# Nanobody variants against a YlbF family regulator

The target is a YlbF family regulator from Bacillota.

Target sequence: MDLVSKARELGIEISKSDKFIEYKNLYNQVYKDEKNKEMIDDFRKKVVDYQLNYANKGKESEEELKKLENLQNIMMMNQDLGKFLIAETNFSIELKDIYEAIEKELELE

Starting nanobody sequence: QLQLVESGGGLVQAGGSMRLSCAASYNTEFMIMGWHRQAPGKQRELVAKIYVDETNYADSVKGRFTISRDNTKNTVYLQMNSLKVEDTAVYYCAAGYPYGDQTYWGQGTQVTVSS

Structure prediction before any mutation:
Amino acid sequence: MDLVSKARELGIEISKSDKFIEYKNLYNQVYKDEKNKEMIDDFRKKVVDYQLNYANKGKESEEELKKLENLQNIMMMNQDLGKFLIAETNFSIELKDIYEAIEKELELE
Amino acid sequence: QLQLVESGGGLVQAGGSMRLSCAASYNTEFMIMGWHRQAPGKQRELVAKIYVDETNYADSVKGRFTISRDNTKNTVYLQMNSLKVEDTAVYYCAAGYPYGDQTYWGQGTQVTVSS
């Protein structure tokens, strides 16, 4: 079996996971509402911007991290957004664990 | 900046129990909190993590270890039961935001399990 075929098998197993199923259901529910979509996309962008401006440059800003915490708290006050943020984060953690398992086999030392 | 301080480590007999604590300098309720460990000569490995009320465990500790949090004290716990010699390691508390790459680490607490 070639590498692409093995990757498809992994994708099928991921799609059966409880974390993906919950993420998918909430994604479809939340992204019907354009305001919810915009708020989630904005939060994601702001986290990426923090990484580019601070973390990737070896810097840290407690003030900017508090702003991100405040945005997340506002999203959590909306029940639909809060459930989605939790589900997306849990699925993202699952994917990160999978990528780390792969990376362990690829270490160049 | 966020400071994480582990406590509760020490020497324990195999089969025993121990609880580790990780005190945070400010609210971590919506952070991904976790415990990692590093045995001598080995890579640091995930032990357990918690986000809001969702928990995840390494296979080697499932059924023996429990992660929990008390948000009123900004503290995360690792309850370790049925300890084995192979659980001997320095245990580190870790924290991170969703979507973020930044991981905040404590300085670690030694857990030694004797036979």

All structures and binding outcomes here are computed predictions, with no experimental measurements behind them.

(1) With threonine in place of Tyr99 in the binder's CDR3, predicted affinity decreases relative to the starting design. The tyrosine lies against target Phe43, Arg44, Val47, Leu85 and Glu88, and hydrogen-bonds to Glu88. The mutant cannot be placed reliably on the target, but a short, polar side chain probably cannot cover the surface that the ring spans. The starting design is kept.

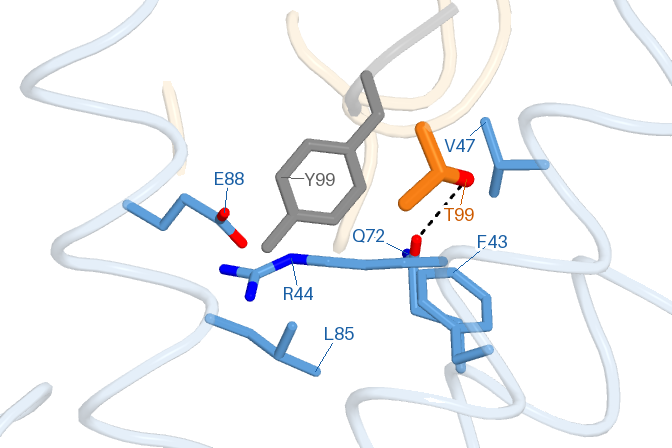
Threonine (orange) in place of binder Tyr99 (gray), with target residues including Phe43, Val47 and Glu88 in blue. Here and below, any dashes link polar atoms that lie close in one sampled model; a bond that most other predictions lack is treated as absent in the text.

(2) Asparagine in place of Glu54 in CDR2 is predicted to boost binding greatly. The glutamate only rests against target Asn90, whereas the asparagine hydrogen-bonds to it. A neutral amide can both donate and accept hydrogen bonds, which may make it the better partner for another amide. Elsewhere, binder Tyr26, Phe30 and Tyr51 gain contacts with target Glu69, Ile86 and Ile93, respectively, while some packing by binder Phe30 and Ile32 is lost. This mutant becomes the best design so far.

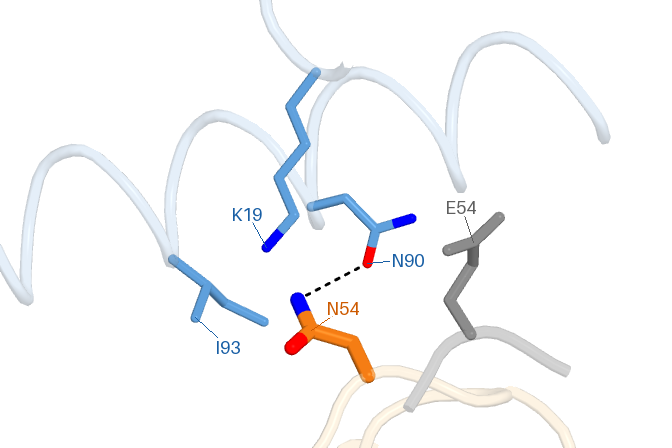
Asparagine in place of binder Glu54, with target Lys19, Asn90 and Ile93.

(3) This mutant has arginine in place of Tyr26 in CDR1 and glycine in place of Tyr51 in CDR2, and its predicted affinity falls sharply. In the best design so far, Tyr26 touches target Glu69, and Tyr51 covers target Ile86, Thr89, Asn90 and Ile93. No dependable model of the new complex emerges. Glycine would leave that partly hydrophobic helix face uncovered, although the effects of the two mutations cannot be separated. Neither is retained.

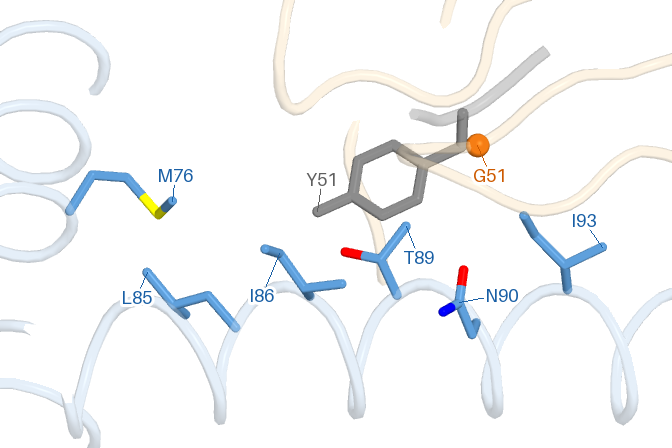
Glycine in place of binder Tyr51, with target residues including Ile86, Thr89, Asn90 and Ile93.

(4) Lysine in place of Tyr97 and tyrosine in place of Pro98, both in CDR3, are together predicted to diminish binding greatly. Tyr97 contacts target Val47, Leu68, Glu69 and Gln72, and lysine exchanges this packing for a salt bridge to Glu69. Tyr98 meets target Thr89, as the proline does. The binder shifts, and its Phe30 loses a backbone hydrogen bond to target Gln72. Lost aromatic packing or lost proline rigidity could be responsible, and both mutations are dropped.

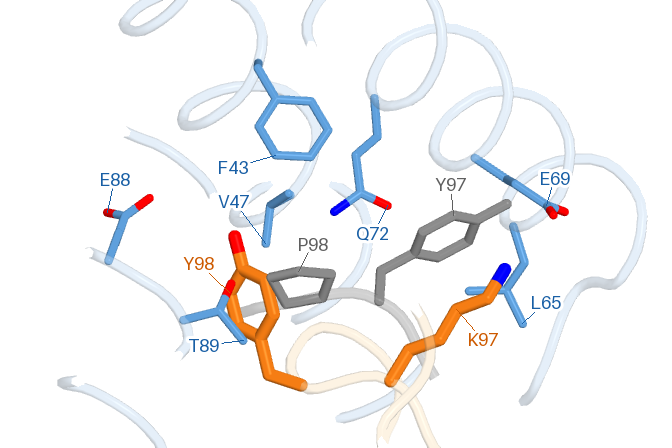
Lysine and tyrosine in place of binder Tyr97 and Pro98, with target residues including Val47, Glu69, Gln72 and Thr89.

(5) With leucine in place of Glu29 in CDR1, predicted affinity decreases steeply. The glutamate has no persistent contact with the target, and the mutant's binding position is uncertain, so the contacts do not explain this result. Glu29 stays.

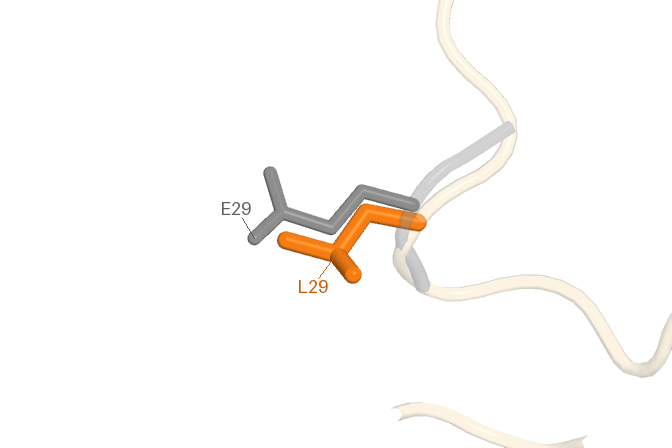
Leucine in place of binder Glu29, with the mutant superimposed on the earlier design's pose.

(6) Asparagine stands in place of Tyr99 in CDR3, and predicted affinity falls far below that of the best design so far. The model finds no reliable bound arrangement. As with threonine, a small polar side chain seems a poor substitute for a ring that reaches target Phe43, Val47 and Leu85, even though it can form hydrogen bonds. The mutation is discarded.

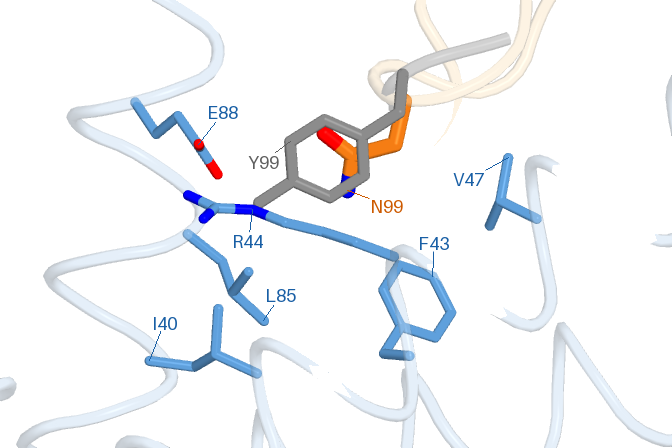
Asparagine in place of binder Tyr99, with target residues including Phe43, Val47, Leu85 and Glu88.

(7) Leucine in place of Tyr51 in CDR2, combined with valine in place of Tyr97 in CDR3, gives a large decrease in predicted affinity. Tyr51 lies along the target helix from Ile86 to Ile93, while Tyr97 sits against target Val47, Leu68, Glu69 and Gln72. The mutant's own contacts cannot be assigned with confidence. Both replacements are hydrophobic, which suggests that hydrophobicity alone is insufficient at one or both positions. The tyrosines are kept.

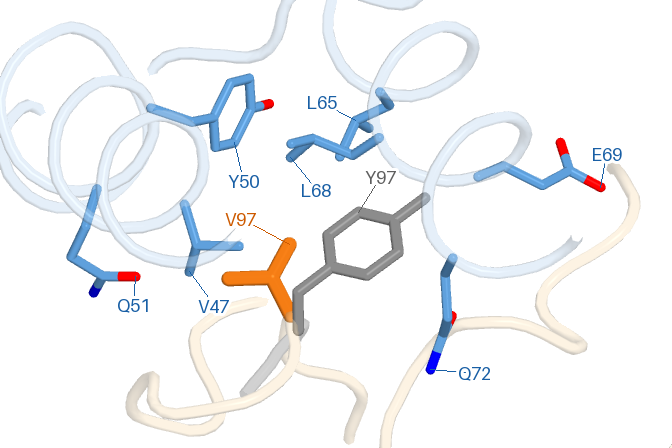
Valine in place of binder Tyr97, with target residues including Val47, Leu68, Glu69 and Gln72.

(8) When CDR3 carries leucine in place of Tyr99 and glutamine in place of Asp101, predicted affinity falls steeply. Asp101 touches target Gln51 and hydrogen-bonds to it through its backbone, and the mutant has no trustworthy pose for comparison. Leucine lacks both the flat ring of Tyr99 and its hydroxyl, a hydrogen-bond partner for target Glu88. That may account for the loss, but the glutamine could also contribute. Neither is carried forward.

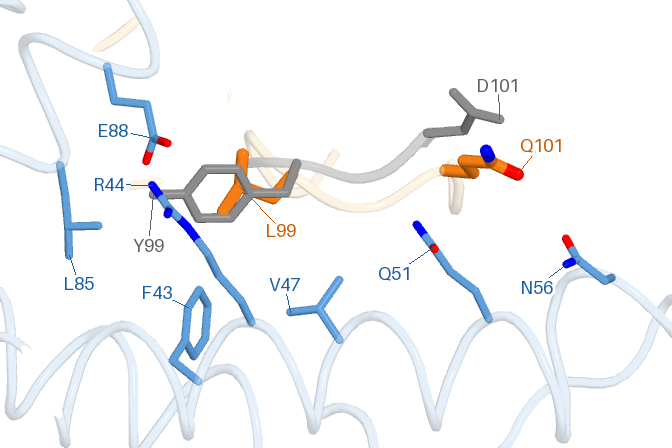
Leucine and glutamine in place of binder Tyr99 and Asp101, with target residues including Phe43, Gln51 and Glu88.

(9) With phenylalanine in place of Tyr99 and proline in place of Asp101 in CDR3, predicted affinity rises. The binder shifts, so that Phe99 keeps target Phe43 and Val47 but trades Arg44, Leu85 and Glu88 for Leu68, Glu69 and Gln72. Pro101 touches target Ala55 instead of Gln51. Binder Lys49 gains a salt bridge to target Asp97 and binder Ile32 meets target Ile93, while binder Tyr26 and Phe30 give up contacts. A ring without a hydroxyl may suit the new location, though the proline may also help by shaping the loop. This mutant is now the best design so far.

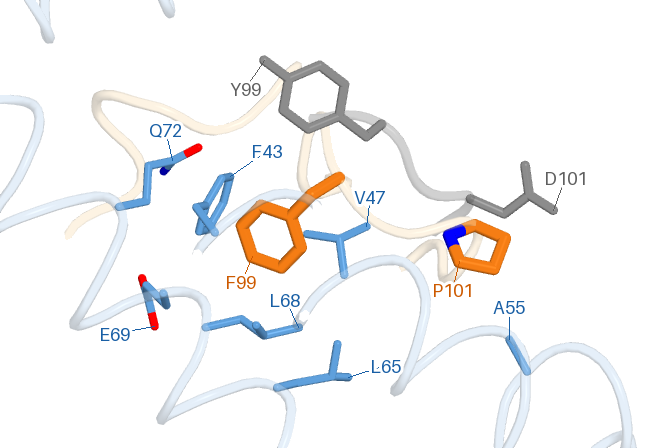
Phenylalanine and proline in place of binder Tyr99 and Asp101, with target residues including Phe43, Val47, Ala55 and Leu68.

(10) Tyrosine in place of Phe99, with Pro101 retained, is predicted to diminish binding. The ring still meets target Phe43, Val47 and Leu68 and now hydrogen-bonds to the backbone of Glu69, but it no longer packs against Glu69 or Gln72. Binder Gln102 also loses its packing with target Glu60. This comparison isolates the hydroxyl and suggests that its hydrogen bond does not repay the cost of accommodating a polar group here. Phe99 is kept.

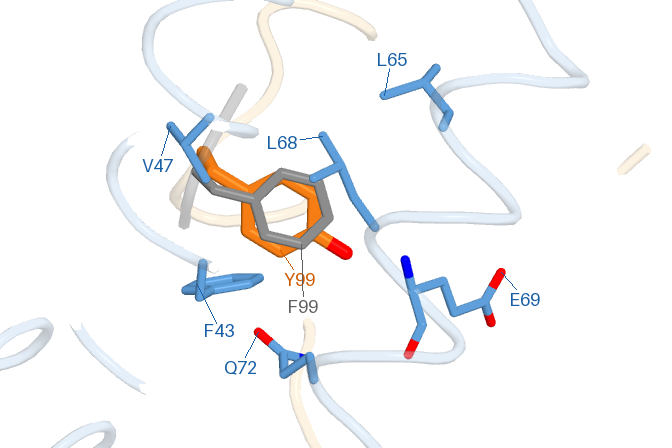
Tyrosine in place of binder Phe99, with target residues including Phe43, Leu68, Glu69 and Gln72.

(11) Tyrosine in place of Ile32 in CDR1 is paired with histidine in place of Phe99 in CDR3, and predicted affinity decreases greatly. Ile32 contacts target Ile93, and Phe99 sits among target Phe43, Val47 and Leu68. The mutant cannot be positioned with confidence. Tyrosine may crowd the first site, or histidine may be too polar for the second. Both are set aside.

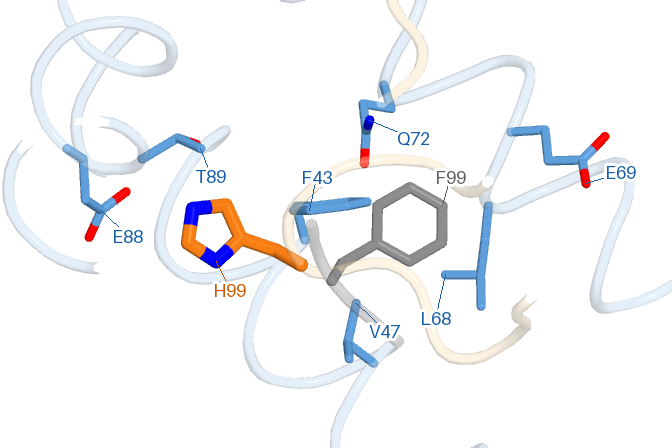
Histidine in place of binder Phe99, with target residues including Phe43, Val47 and Leu68.

(12) With valine in place of Lys49 in CDR2, predicted affinity falls sharply. The lysine forms a salt bridge with target Asp97, whereas the short, uncharged valine only grazes target Asn90 and Ile93, and the binder adopts a different pose. The charge pair plausibly helps to hold the orientation of the best design so far, which remains unchanged.

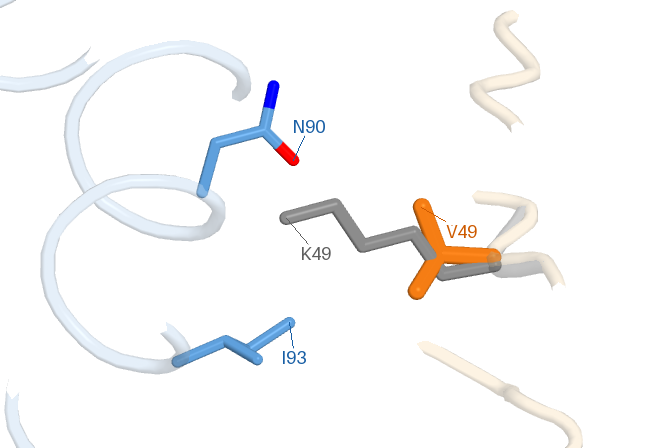
Valine in place of binder Lys49, with target Asn90 and Ile93 and the earlier binder superimposed on the new pose.

(13) This mutant has aspartate in place of Asn27 and valine in place of Ile32, both in CDR1, and its predicted affinity decreases. Binder residue 27 makes only marginal contact with target Glu69 in either form, although aspartate brings a like charge near it. Valine, one carbon smaller than isoleucine, hardly reaches target Ile93. Charge repulsion or looser packing could explain the result, and neither mutation is kept.

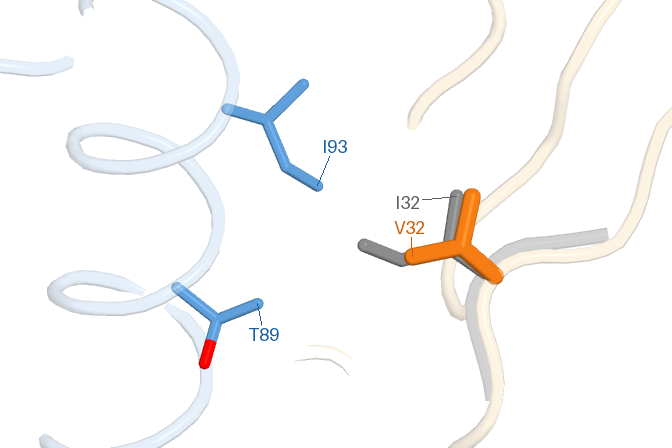
Valine in place of binder Ile32, with target Thr89 and Ile93.

(14) Tyrosine in place of Phe30 in CDR1 and threonine in place of Phe99 in CDR3 are predicted to diminish binding strongly. Either ring at position 30 rests on target Met76. Thr99 hydrogen-bonds to target Gln72 but gives up the phenylalanine's packing. Binder Tyr97 moves its hydrogen bond from target Glu69 to Asn73, and the salt bridge from binder Lys49 to target Asp97 disappears. Earlier mutants make the missing ring at 99 the likelier cause, though it is not isolated here. Both phenylalanines stay.

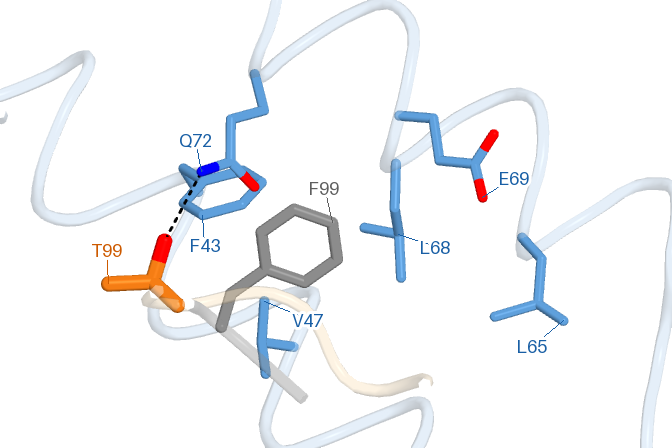
Threonine in place of binder Phe99, with target residues including Phe43, Val47, Leu68 and Gln72.

(15) Arginine in place of Tyr51 in CDR2 brings a large fall in predicted affinity. The tyrosine covers target Ile86, Thr89 and Ile93, and no reliable complex is obtained with arginine. This largely nonpolar patch probably favors a broad ring over a flexible, charged side chain, in keeping with the double mutants carrying glycine or leucine here. Tyr51 is retained.

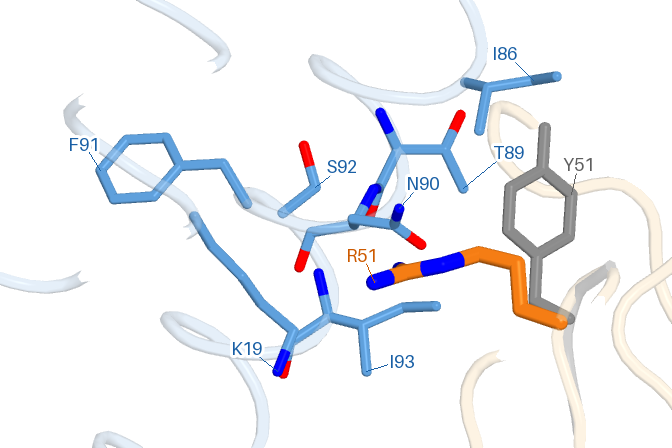
Arginine in place of binder Tyr51, superimposed on the earlier design's pose, with target residues including Ile86, Thr89 and Ile93.

(16) With aspartate in place of Tyr104 in CDR3, predicted affinity decreases sharply. The tyrosine hydrogen-bonds to target Glu62, whereas the aspartate finds no lasting partner and the binder sits differently. Aspartate is much shorter and is probably repelled by this acidic stretch of the target, which also includes Glu60. The mutation is dropped.

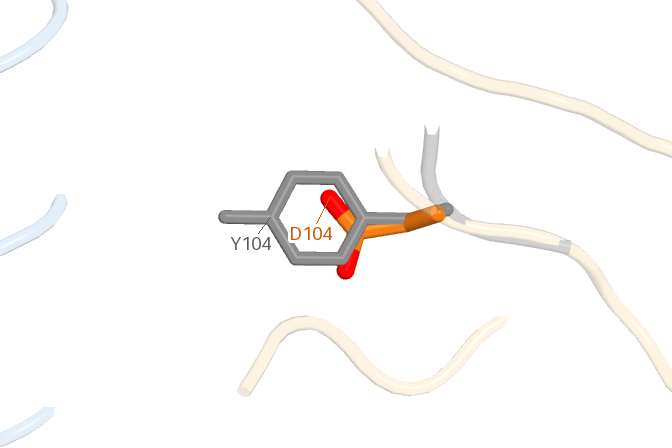
Aspartate in place of binder Tyr104, with the earlier binder superimposed on the new pose.

(17) When CDR3 carries leucine in place of Gly100 and aspartate in place of Pro101, predicted affinity increases. The glycine has no stable target contact, but the leucine lies against target Tyr50. Asp101, the starting residue, loses the proline's contact with target Ala55 and forms no steady replacement. Binder Tyr104 gains packing and a hydrogen bond with target Glu60, while binder Phe99 and Gln102 lose packing with target Glu69 and Glu60, respectively. The new hydrophobic contact is a plausible source of the gain, although neither mutation is tested alone. This mutant becomes the best design so far.

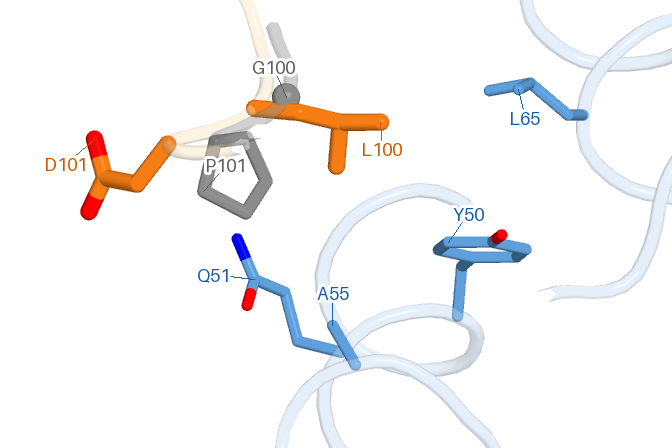
Leucine and aspartate in place of binder Gly100 and Pro101, with target Tyr50, Gln51, Ala55 and Leu65.

(18) Lysine in place of Tyr97 in CDR3, this time alone, is predicted to diminish binding. The tyrosine contacts target Leu65 and Glu69 and hydrogen-bonds to the latter. Lysine forms a salt bridge with Glu69 but loses the packing, and binder Tyr104 no longer packs against target Glu60. A complementary charge appears to be worth less here than a ring and a hydrogen bond together. Tyr97 stays.

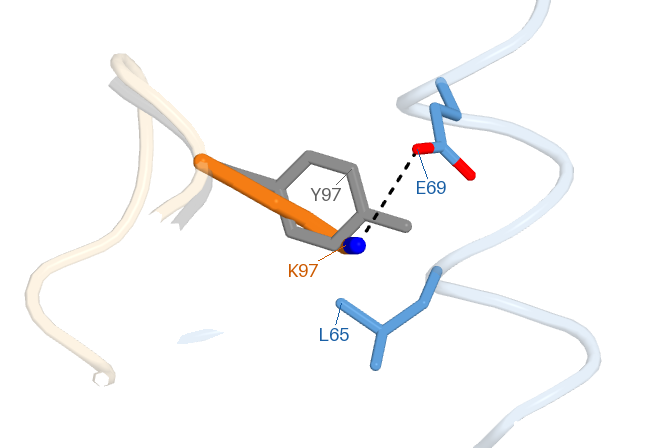
Lysine in place of binder Tyr97, with target Leu65 and Glu69.

(19) With glycine in place of Asn54 in CDR2, predicted affinity falls steeply. The asparagine both touches and hydrogen-bonds to target Asn90, whereas glycine maintains no contact. Binder Tyr51 also loses target Ile93, and a regained backbone hydrogen bond from binder Phe30 to target Gln72 does not compensate. Together with the earlier comparison against glutamate, this suggests that the site favors a short amide able to pair with Asn90. Asn54 is kept.

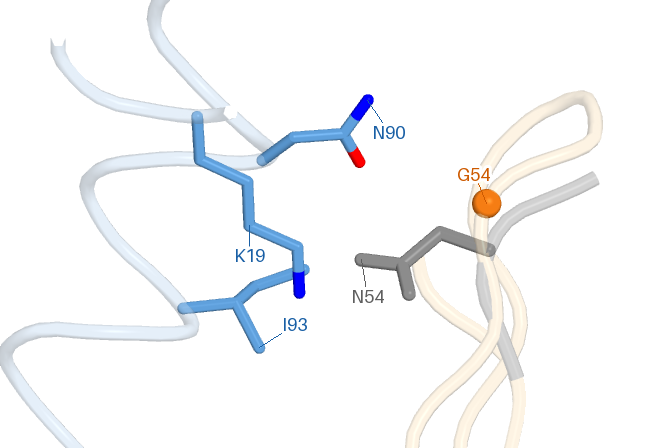
Glycine in place of binder Asn54, with target Lys19, Asn90 and Ile93.

The best design overall is mutant 17, which has a confidently modelled interface and far higher predicted affinity than the starting design. It carries asparagine in place of Glu54, phenylalanine in place of Tyr99 and leucine in place of Gly100.

Final sequence: QLQLVESGGGLVQAGGSMRLSCAASYNTEFMIMGWHRQAPGKQRELVAKIYVDNTNYADSVKGRFTISRDNTKNTVYLQMNSLKVEDTAVYYCAAGYPFLDQTYWGQGTQVTVSS

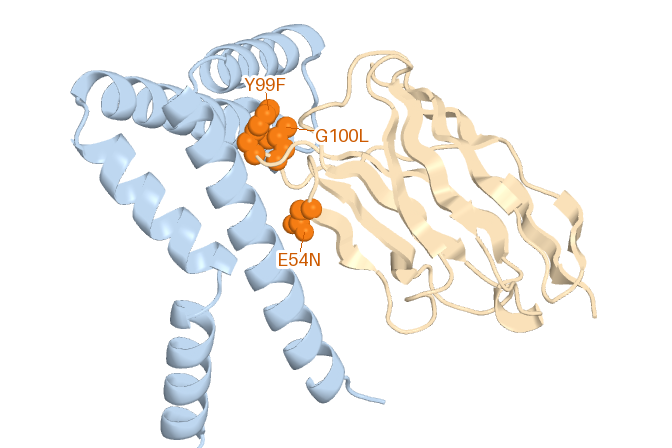
The final complex, with the target in pale blue, the binder in pale orange and the altered side chains Asn54, Phe99 and Leu100 as orange spheres.

Against this target, the predictions favor aromatic packing on its helices, flanked by well-matched polar contacts. In CDR3, they favor phenylalanine at 99 against target Phe43, Val47 and Leu68, tyrosine at 97 against target Leu65 and Glu69, and tyrosine at 104 as a hydrogen-bond donor near target Glu60 and Glu62. Leucine at 100, against target Tyr50, is favored in combination with aspartate at 101.

In CDR2, the predictions favor tyrosine at 51 across target Ile86, Thr89 and Ile93, asparagine at 54 opposite target Asn90, and lysine at 49 opposite target Asp97. In CDR1, Phe30 adds hydrophobic contact with target Met76, and binder Ile32 does so with target Thr89 and Ile93, although both are varied only in double mutants. Binder Glu29 is preferred to leucine for reasons the contacts do not reveal.

The predictions disfavor small or charged replacements for the interface rings, a hydroxyl on the ring at 99, an acidic residue at 104, and removal of the binder's partners for target Asn90 and Asp97. At binder positions 97 and 99, a new salt bridge or hydrogen bond is not predicted to make up for lost packing.